# Fitting a Minibinder to a MYM-Type Domain

A site that mixes nonpolar side chains, charges and exposed backbone poses a chemical problem: a binder must cover the oily surface while compensating polar groups for the water they lose. Here that site belonged to a MYM-type domain-containing protein from Acidobacteriota.

Target sequence: MDAGPSNLANPFYRCAGPNCGVQKGSTDRWWLMWTSFGEYNRPLLYLCAWDEEIAQKEGTLHLCGERCAQRLQSQFMGNVRESQFKRTGA

Starting minibinder, 92 residues: SLSREQRERIERQAEAAAEDAVRIFRAFLAEKRAATSPEELRRLIEAYMQSLRREFKNQYLFIMATNGVPEPSEAAFERLFAELAERHRAEL

Predicted starting complex, target first:
């Protein structure tokens, strides 16, 4: 019986923080971040503490710490703001 | 639709994360090479490449959503990832 990657080792999770890429250890306490769309098709940002079920969902970013999460939050805010300016044609 | 600047930002972000991850994984493989069968090493590399694909797709979806693209092109993602994967597989 051939086992999948999870049977060989824990899933390889890497931090999505800008210029980071560190690999998660089994006891590390990490953060999860993802986007969705709310009213008026406005992007929303979600942040929560590590949960293995959520970590495995498509679209979920894995972040090694608060600094990397803050960097991505800043990128989210900047990207959203730029899209709004381009959409209005100002 | 994405501007050229937005596409370049996505590519730079993904490349930076992949470079660090490849460096870490190469060190891991070097440690395992002498004590691990060629078949097991292949499985480890495949698991790594699947992990890299998942992380890259998650970042791609994140940036696309923040730019107002809730359903980005699968074909565009696959082309971008294929270029990334080819470079990093050659480094392993």
């Amino acid at each position: 019986m051939d086992a999948g990657p999870s049977n060989l080792a824990n899933p390889f999770y890497r931090c999505a923080g800008p210029n980071c890429g560190v690999q998660k250890g089994s006891t590390d306490r990490w953060w999860l971040m993802w986007t969705s769309f709310g009213e008026y098709n406005r992007p929303l940002l979600y942040l929560c503490a590590w949960d293995e079920e959520i970590a495995q969902k498509e679209g979920t970013l894995h972040l090694c710490g608060e600094r990397c999460a803050q960097r991505l939050q800043s990128q989210f805010m900047g990207n959203v703001r730029e899209s709004q300016f381009k959409r209005t044609g100002a | 639709s994405l501007s050229r600047e937005q596409r370049e930002r996505i590519e730079r972000q993904a490349e930076a994360a992949a470079e660090d991850a490849v460096r870490i994984f190469r060190a891991f493989l070097a440690e395992k090479r002498a004590a691990t069968s060629p078949e097991e090493l292949r499985r480890l590399i495949e698991a790594y490449m699947q992990s890299l694909r998942r992380e890259f797709k998650n970042q791609y979806l994140f940036i696309m959503a923040t730019n107002g693209v809730p359903e980005p092109s699968e074909a565009a993602f696959e082309r971008l990832f294929a270029e990334l994967a080819e470079r990093h597989r050659a480094e392993l």

All structures and binding outcomes were computed, not measured. Each variant was compared with the reference, the best design up to that point.

## 1. T66->G and P70->K

Within the binding region, T66->G and P70->K strongly favored predicted binding. Binder T66, in helix 2, had touched target F76 and hydrogen-bonded to target N79. Glycine instead made a backbone-to-backbone hydrogen bond with target V80, perhaps because it allowed a closer approach. Binder loop residue 70 stayed against target F37. Both replacements were carried forward, their contributions unseparated.

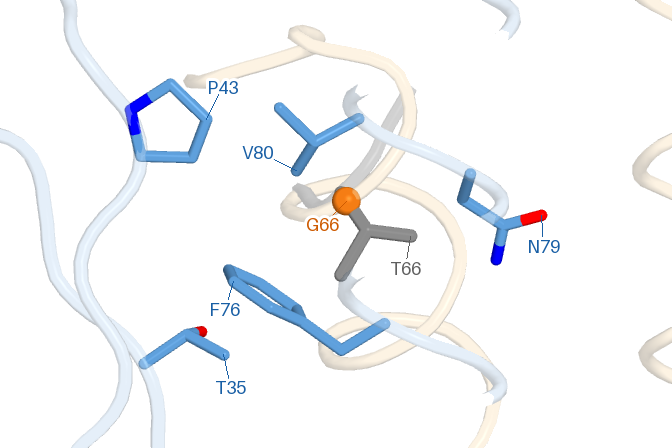
T66->G near target F76, N79 and V80, with the old side chain gray, the new orange and target residues blue. Only one of the repeated predictions is pictured each time, with dashes for its possible hydrogen bonds; the discussion ignores those that don't recur across predictions.

## 2. N58->H and F62->W

N58->H with F62->W amounted to a large loss for predicted binding. In helix 2, N58 had hydrogen-bonded to the backbone of target G59 and T60, while binder F62 nestled among target M33, T35, L45, L61, L72 and F76. Larger rings may not have fitted, but no reliable pose emerged to show this.

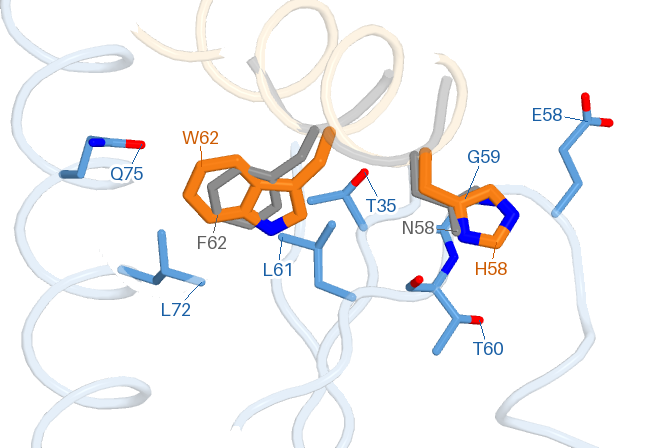
N58->H and F62->W near target T35, G59, T60 and L61.

## 3. E40->V and F62->N

When E40->V and F62->N entered the reference, predicted binding declined. Binder N62 hydrogen-bonded to target T35 but packed against only target T35 and L61, probably leaving much of the nonpolar patch uncovered. Position 40, in helix 2, had no consistent target contact in either form.

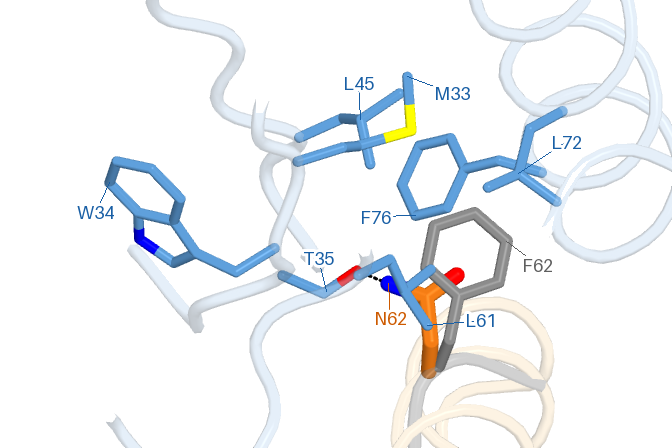
F62->N near target M33, T35, L61 and F76.

## 4. G66->L and K70->L

With G66->L and K70->L, modelled binding came out weaker than for the reference. Binder L66 reached target Q75, F76 and N79, and binder L70 added target N41. However, the backbone bond to target V80 vanished, and binder F62 lost target L72 and F76. The added bulk plausibly propped the interface open.

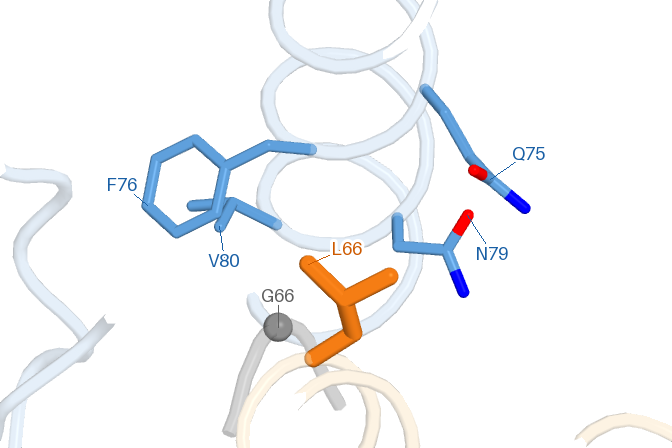
G66->L near target Q75, F76, N79 and V80.

## 5. R23->E and G66->N

With R23->E and G66->N present, the binder's hold was expected to loosen. Binder N66 traded the backbone bond with target V80 for a hydrogen bond to target T35, and binder F62 lost target T35 and F76, again suggesting crowding. In helix 1, position 23 gave up a marginal contact with target N19.

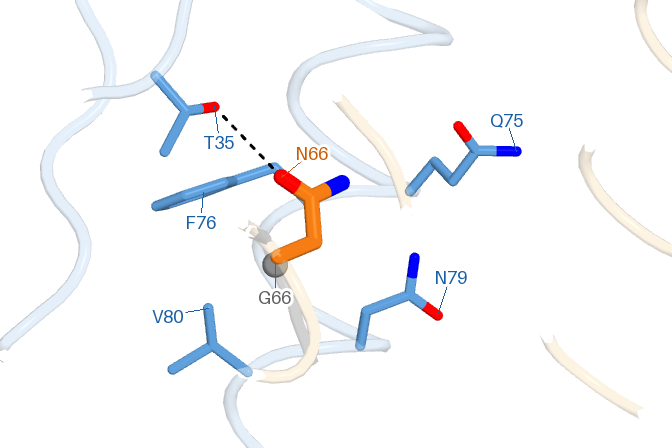
G66->N near target T35, F76, N79 and V80.

## 6. Q13->N and F62->I

At the interface, Q13->N and F62->I strongly disfavored predicted binding. Q13, in helix 1, had hydrogen-bonded to target N79. Asparagine has less reach, and branched isoleucine cannot copy a flat ring, but these explanations remained conjecture because the variant could not be placed reliably.

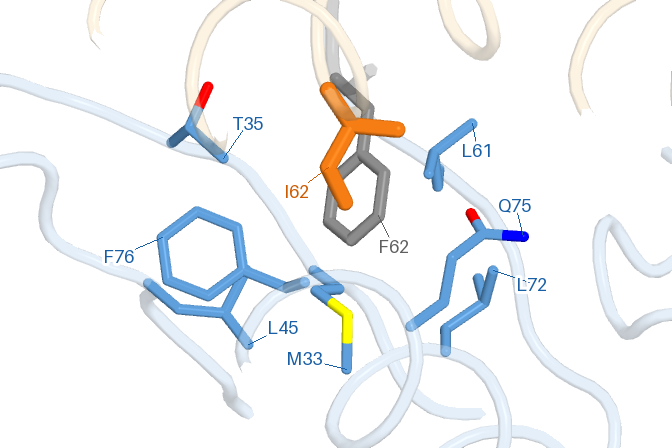
F62->I near target M33, L45, L61 and F76.

## 7. K57->R and G66->A

K57->R with G66->A represented a loss for computed binding. In helix 2, R57 preserved the salt bridge to target E58. Binder A66 kept the bond to target V80 and added packing against target F76 and N79, while binder D20 lost its bond to the backbone of target N19. These mixed changes did not clearly explain the decline.

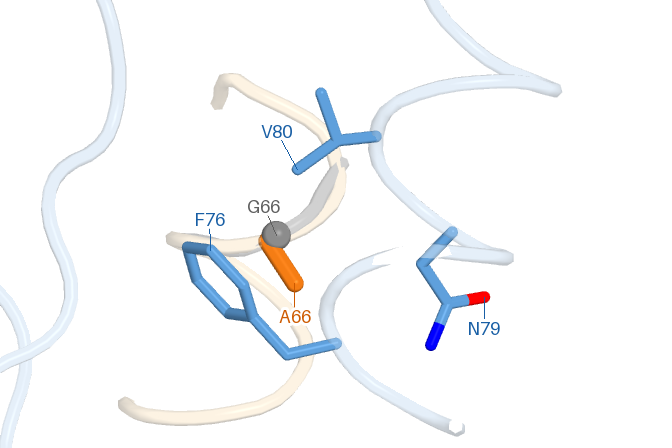
G66->A near target F76, N79 and V80.

## 8. Y48->L and S51->Q

When Y48->L and S51->Q were introduced into helix 2, predicted binding improved. Leucine surrendered the tyrosine's contacts with target F12 and R14. Glutamine still lay against target F12 and also hydrogen-bonded to its backbone, perhaps through greater reach. Neither replacement was tested alone, and both joined the reference.

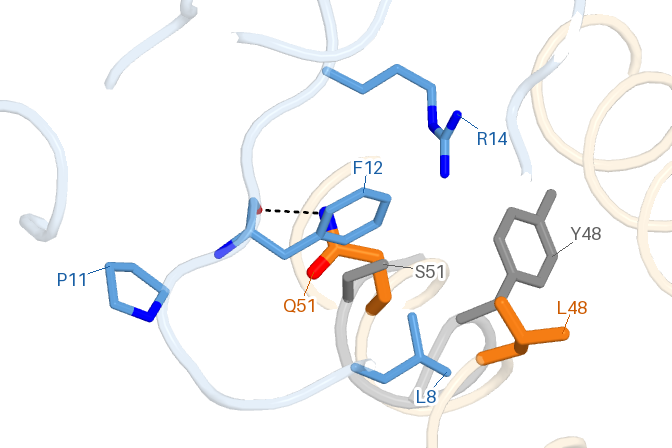
Y48->L and S51->Q near target F12 and R14.

## 9. N58->L and F62->D

With N58->L and F62->D, predicted binding came out far weaker, and no dependable pose was found. Leucine lacks the amide that had bonded to target G59 and T60, while aspartate would bring a charge into the nonpolar patch. Either mismatch could have been costly.

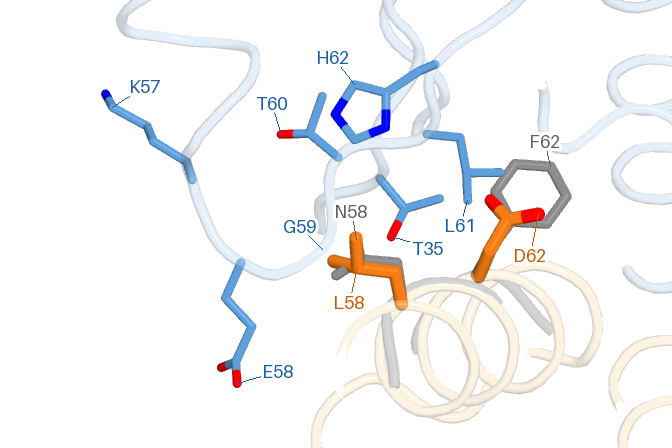
N58->L and F62->D laid onto the earlier design's pose, near target T35, G59, T60 and L61.

## 10. I24->Q and Q51->S

Given I24->Q and Q51->S, the binder's modelled grip loosened. In helix 1, position 24 exchanged packing against target R14 and G21 for a hydrogen bond to the latter's backbone. Binder S51 lost steady contact with target F12. The new bond apparently could not repay these losses.

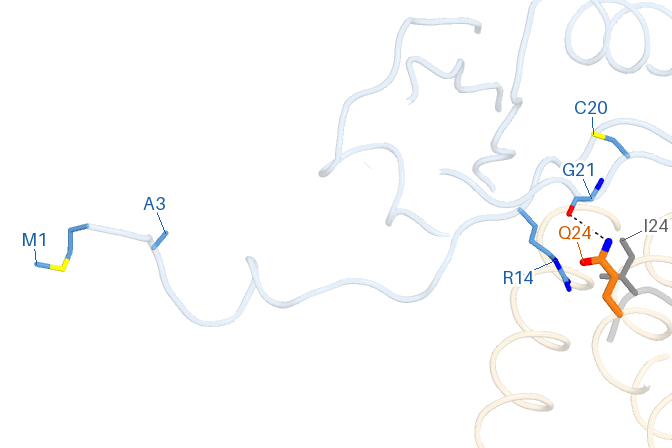
I24->Q near target R14, C20 and G21.

## 11. Q50->K and E55->Q

Within helix 2, Q50->K and E55->Q favored predicted binding. Binder position 50 made no lasting contact either way, and position 55 went from a salt bridge with target R14 to merely grazing it. Elsewhere, binder Q6, Q13 and Q59 gained contacts with target S83, Q75 and A16, respectively, so the benefit may have been indirect. Both replacements were kept.

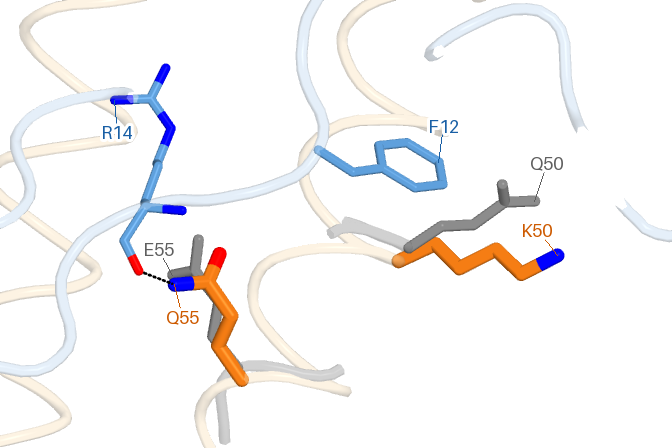
Q50->K and E55->Q with target F12 and R14.

## 12. R54->G and I63->L

R54->G with I63->L counted as a loss for predicted binding. Binder I63 had brushed target Q75 and N79, and leucine settled against the former. Binder position 54 had no steady contact before or after. The contacts offered little explanation, though glycine may have destabilized helix 2.

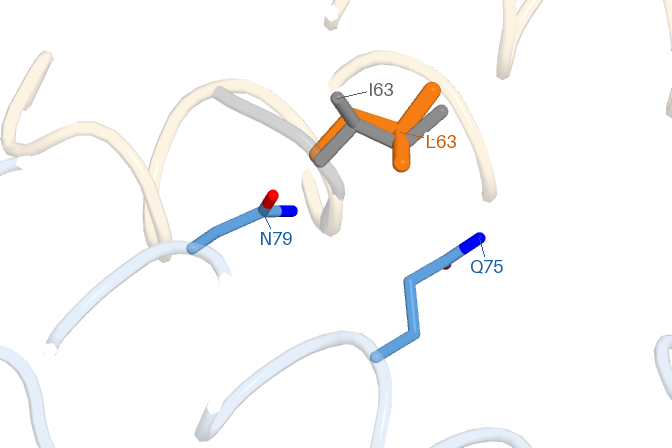
I63->L near target Q75 and N79.

## 13. R23->K and G68->S

When R23->K and G68->S were placed in the reference, computed binding declined. Lysine lost the arginine's hydrogen bond to target N19, and S68, in the binder's loop, made only glancing contacts. Bonds from binder Q6 and R9 to target S83 and N79 also disappeared, suggesting a less secure helix 1.

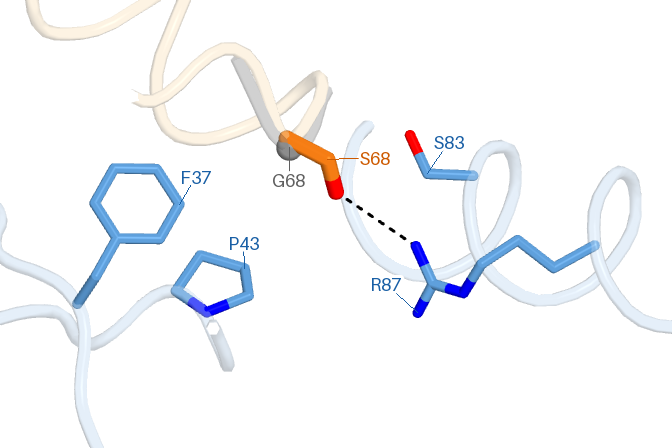
G68->S near target F37, P43, S83 and R87.

## 14. L48->H and R54->Q

With L48->H and R54->Q in helix 2, predicted binding came out stronger. Binder position 48 still lacked a steady partner, and Q54 only skimmed target E58. Binder R9 gained a salt bridge with target E82, while binder Q51 lost its bond to target F12. The cause of the gain remained unclear, but both replacements were retained.

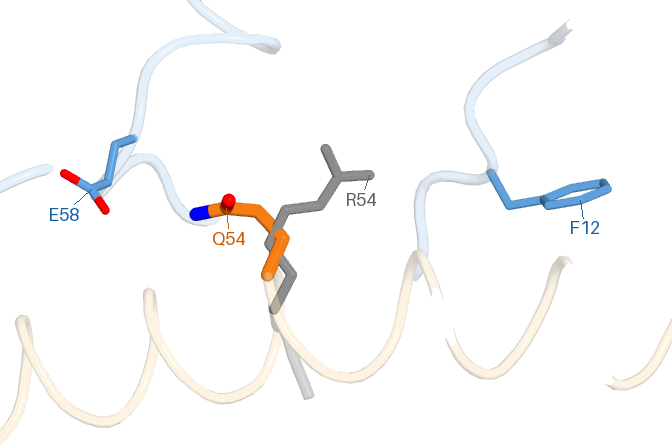
R54->Q with target F12 and E58.

## 15. Q6->M and F62->L

Once Q6->M and F62->L were present, the predicted hold loosened sharply. In helix 1, methionine forfeited the hydrogen bond to target S83. Binder L62 kept target L61, L72 and F76 but missed target M33, T35 and L45, suggesting that nonpolar character could not substitute for the ring's shape.

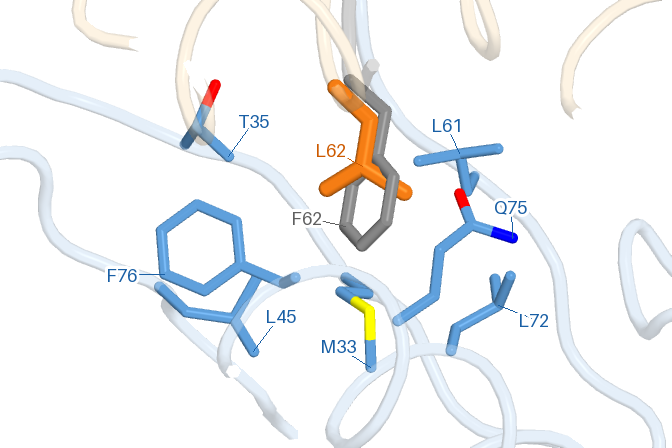
F62->L near target M33, T35, L45 and F76.

## 16. Q13->H and N58->T

On the binding face, Q13->H and N58->T heavily disfavored modelled binding. Binder H13 lost the bond to target N79 and scarcely reached target Q75. Binder T58 rested against target G59 and L61 without asparagine's bonds to the target backbone. Both amides probably offered a geometry that their polar substitutes lacked.

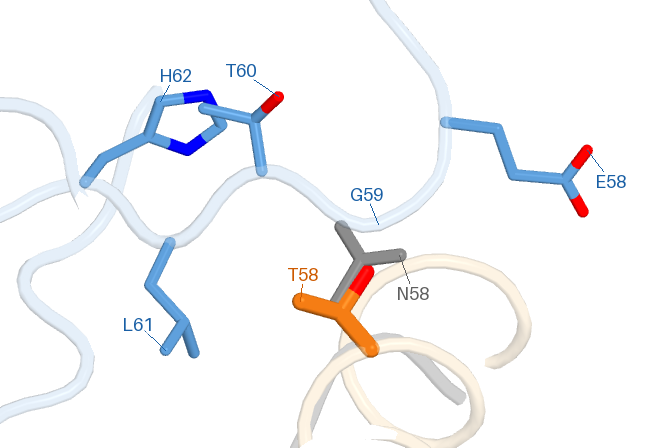
N58->T near target G59, T60 and L61.

## 17. Q13->F and N67->H

Q13->F with N67->H was a large loss for predicted binding. Binder F13 still touched target Q75 but could not hydrogen-bond to target N79. At the end of helix 2, H67 gained bonds to target N79 and S83. Binder R9 and R23 shed contacts, however, so losses along helix 1 may have outweighed those gains.

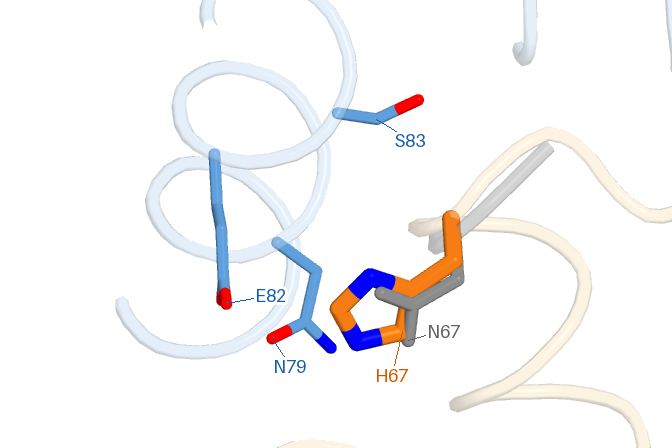
N67->H near target N79, E82 and S83.

## What the predictions favored

Variant 14 was the best overall, with predicted binding far better than at the start. It carried L48 onward to histidine, so its net changes were Y48->H, Q50->K, S51->Q, R54->Q, E55->Q, T66->G and P70->K.

Final sequence: SLSREQRERIERQAEAAAEDAVRIFRAFLAEKRAATSPEELRRLIEAHMKQLRQQFKNQYLFIMAGNGVKEPSEAAFERLFAELAERHRAEL

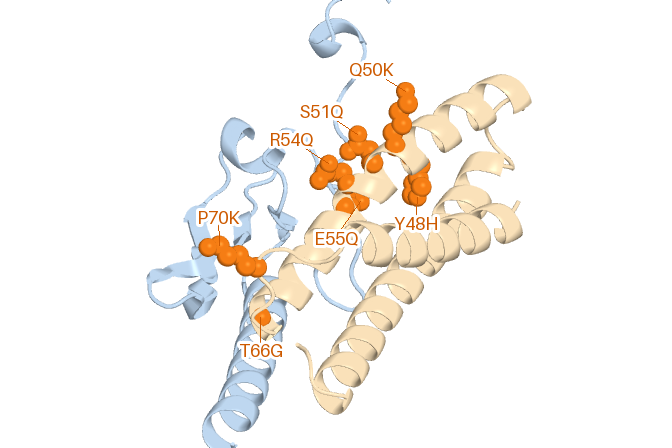
The final complex, with the target pale blue, the binder pale orange and side chains that differ from the start as orange spheres.

Because replacements came in pairs, preferences at single positions remained inferences. In helix 2, the predictions favored phenylalanine at 62 to span the nonpolar patch, asparagine at 58 to bond with the backbone of target G59 and T60, and glycine at 66 to approach target V80. Glutamine at binder position 51 covered target F12, and a positive side chain at binder position 57 paired with target E58.

In helix 1, they favored long polar side chains, with Q6, R9 and Q13 facing target N79, E82 and S83. Binder R23 and nonpolar I24 met the target loop spanning R14 to G21.

The predictions argued against reshaping the binder's ring at 62 or putting a polar group there, adding a side chain at 66, replacing the amides at 13 and 58, and placing glycine mid-helix at 54. Extra contacts did not make up for disturbing the central fit.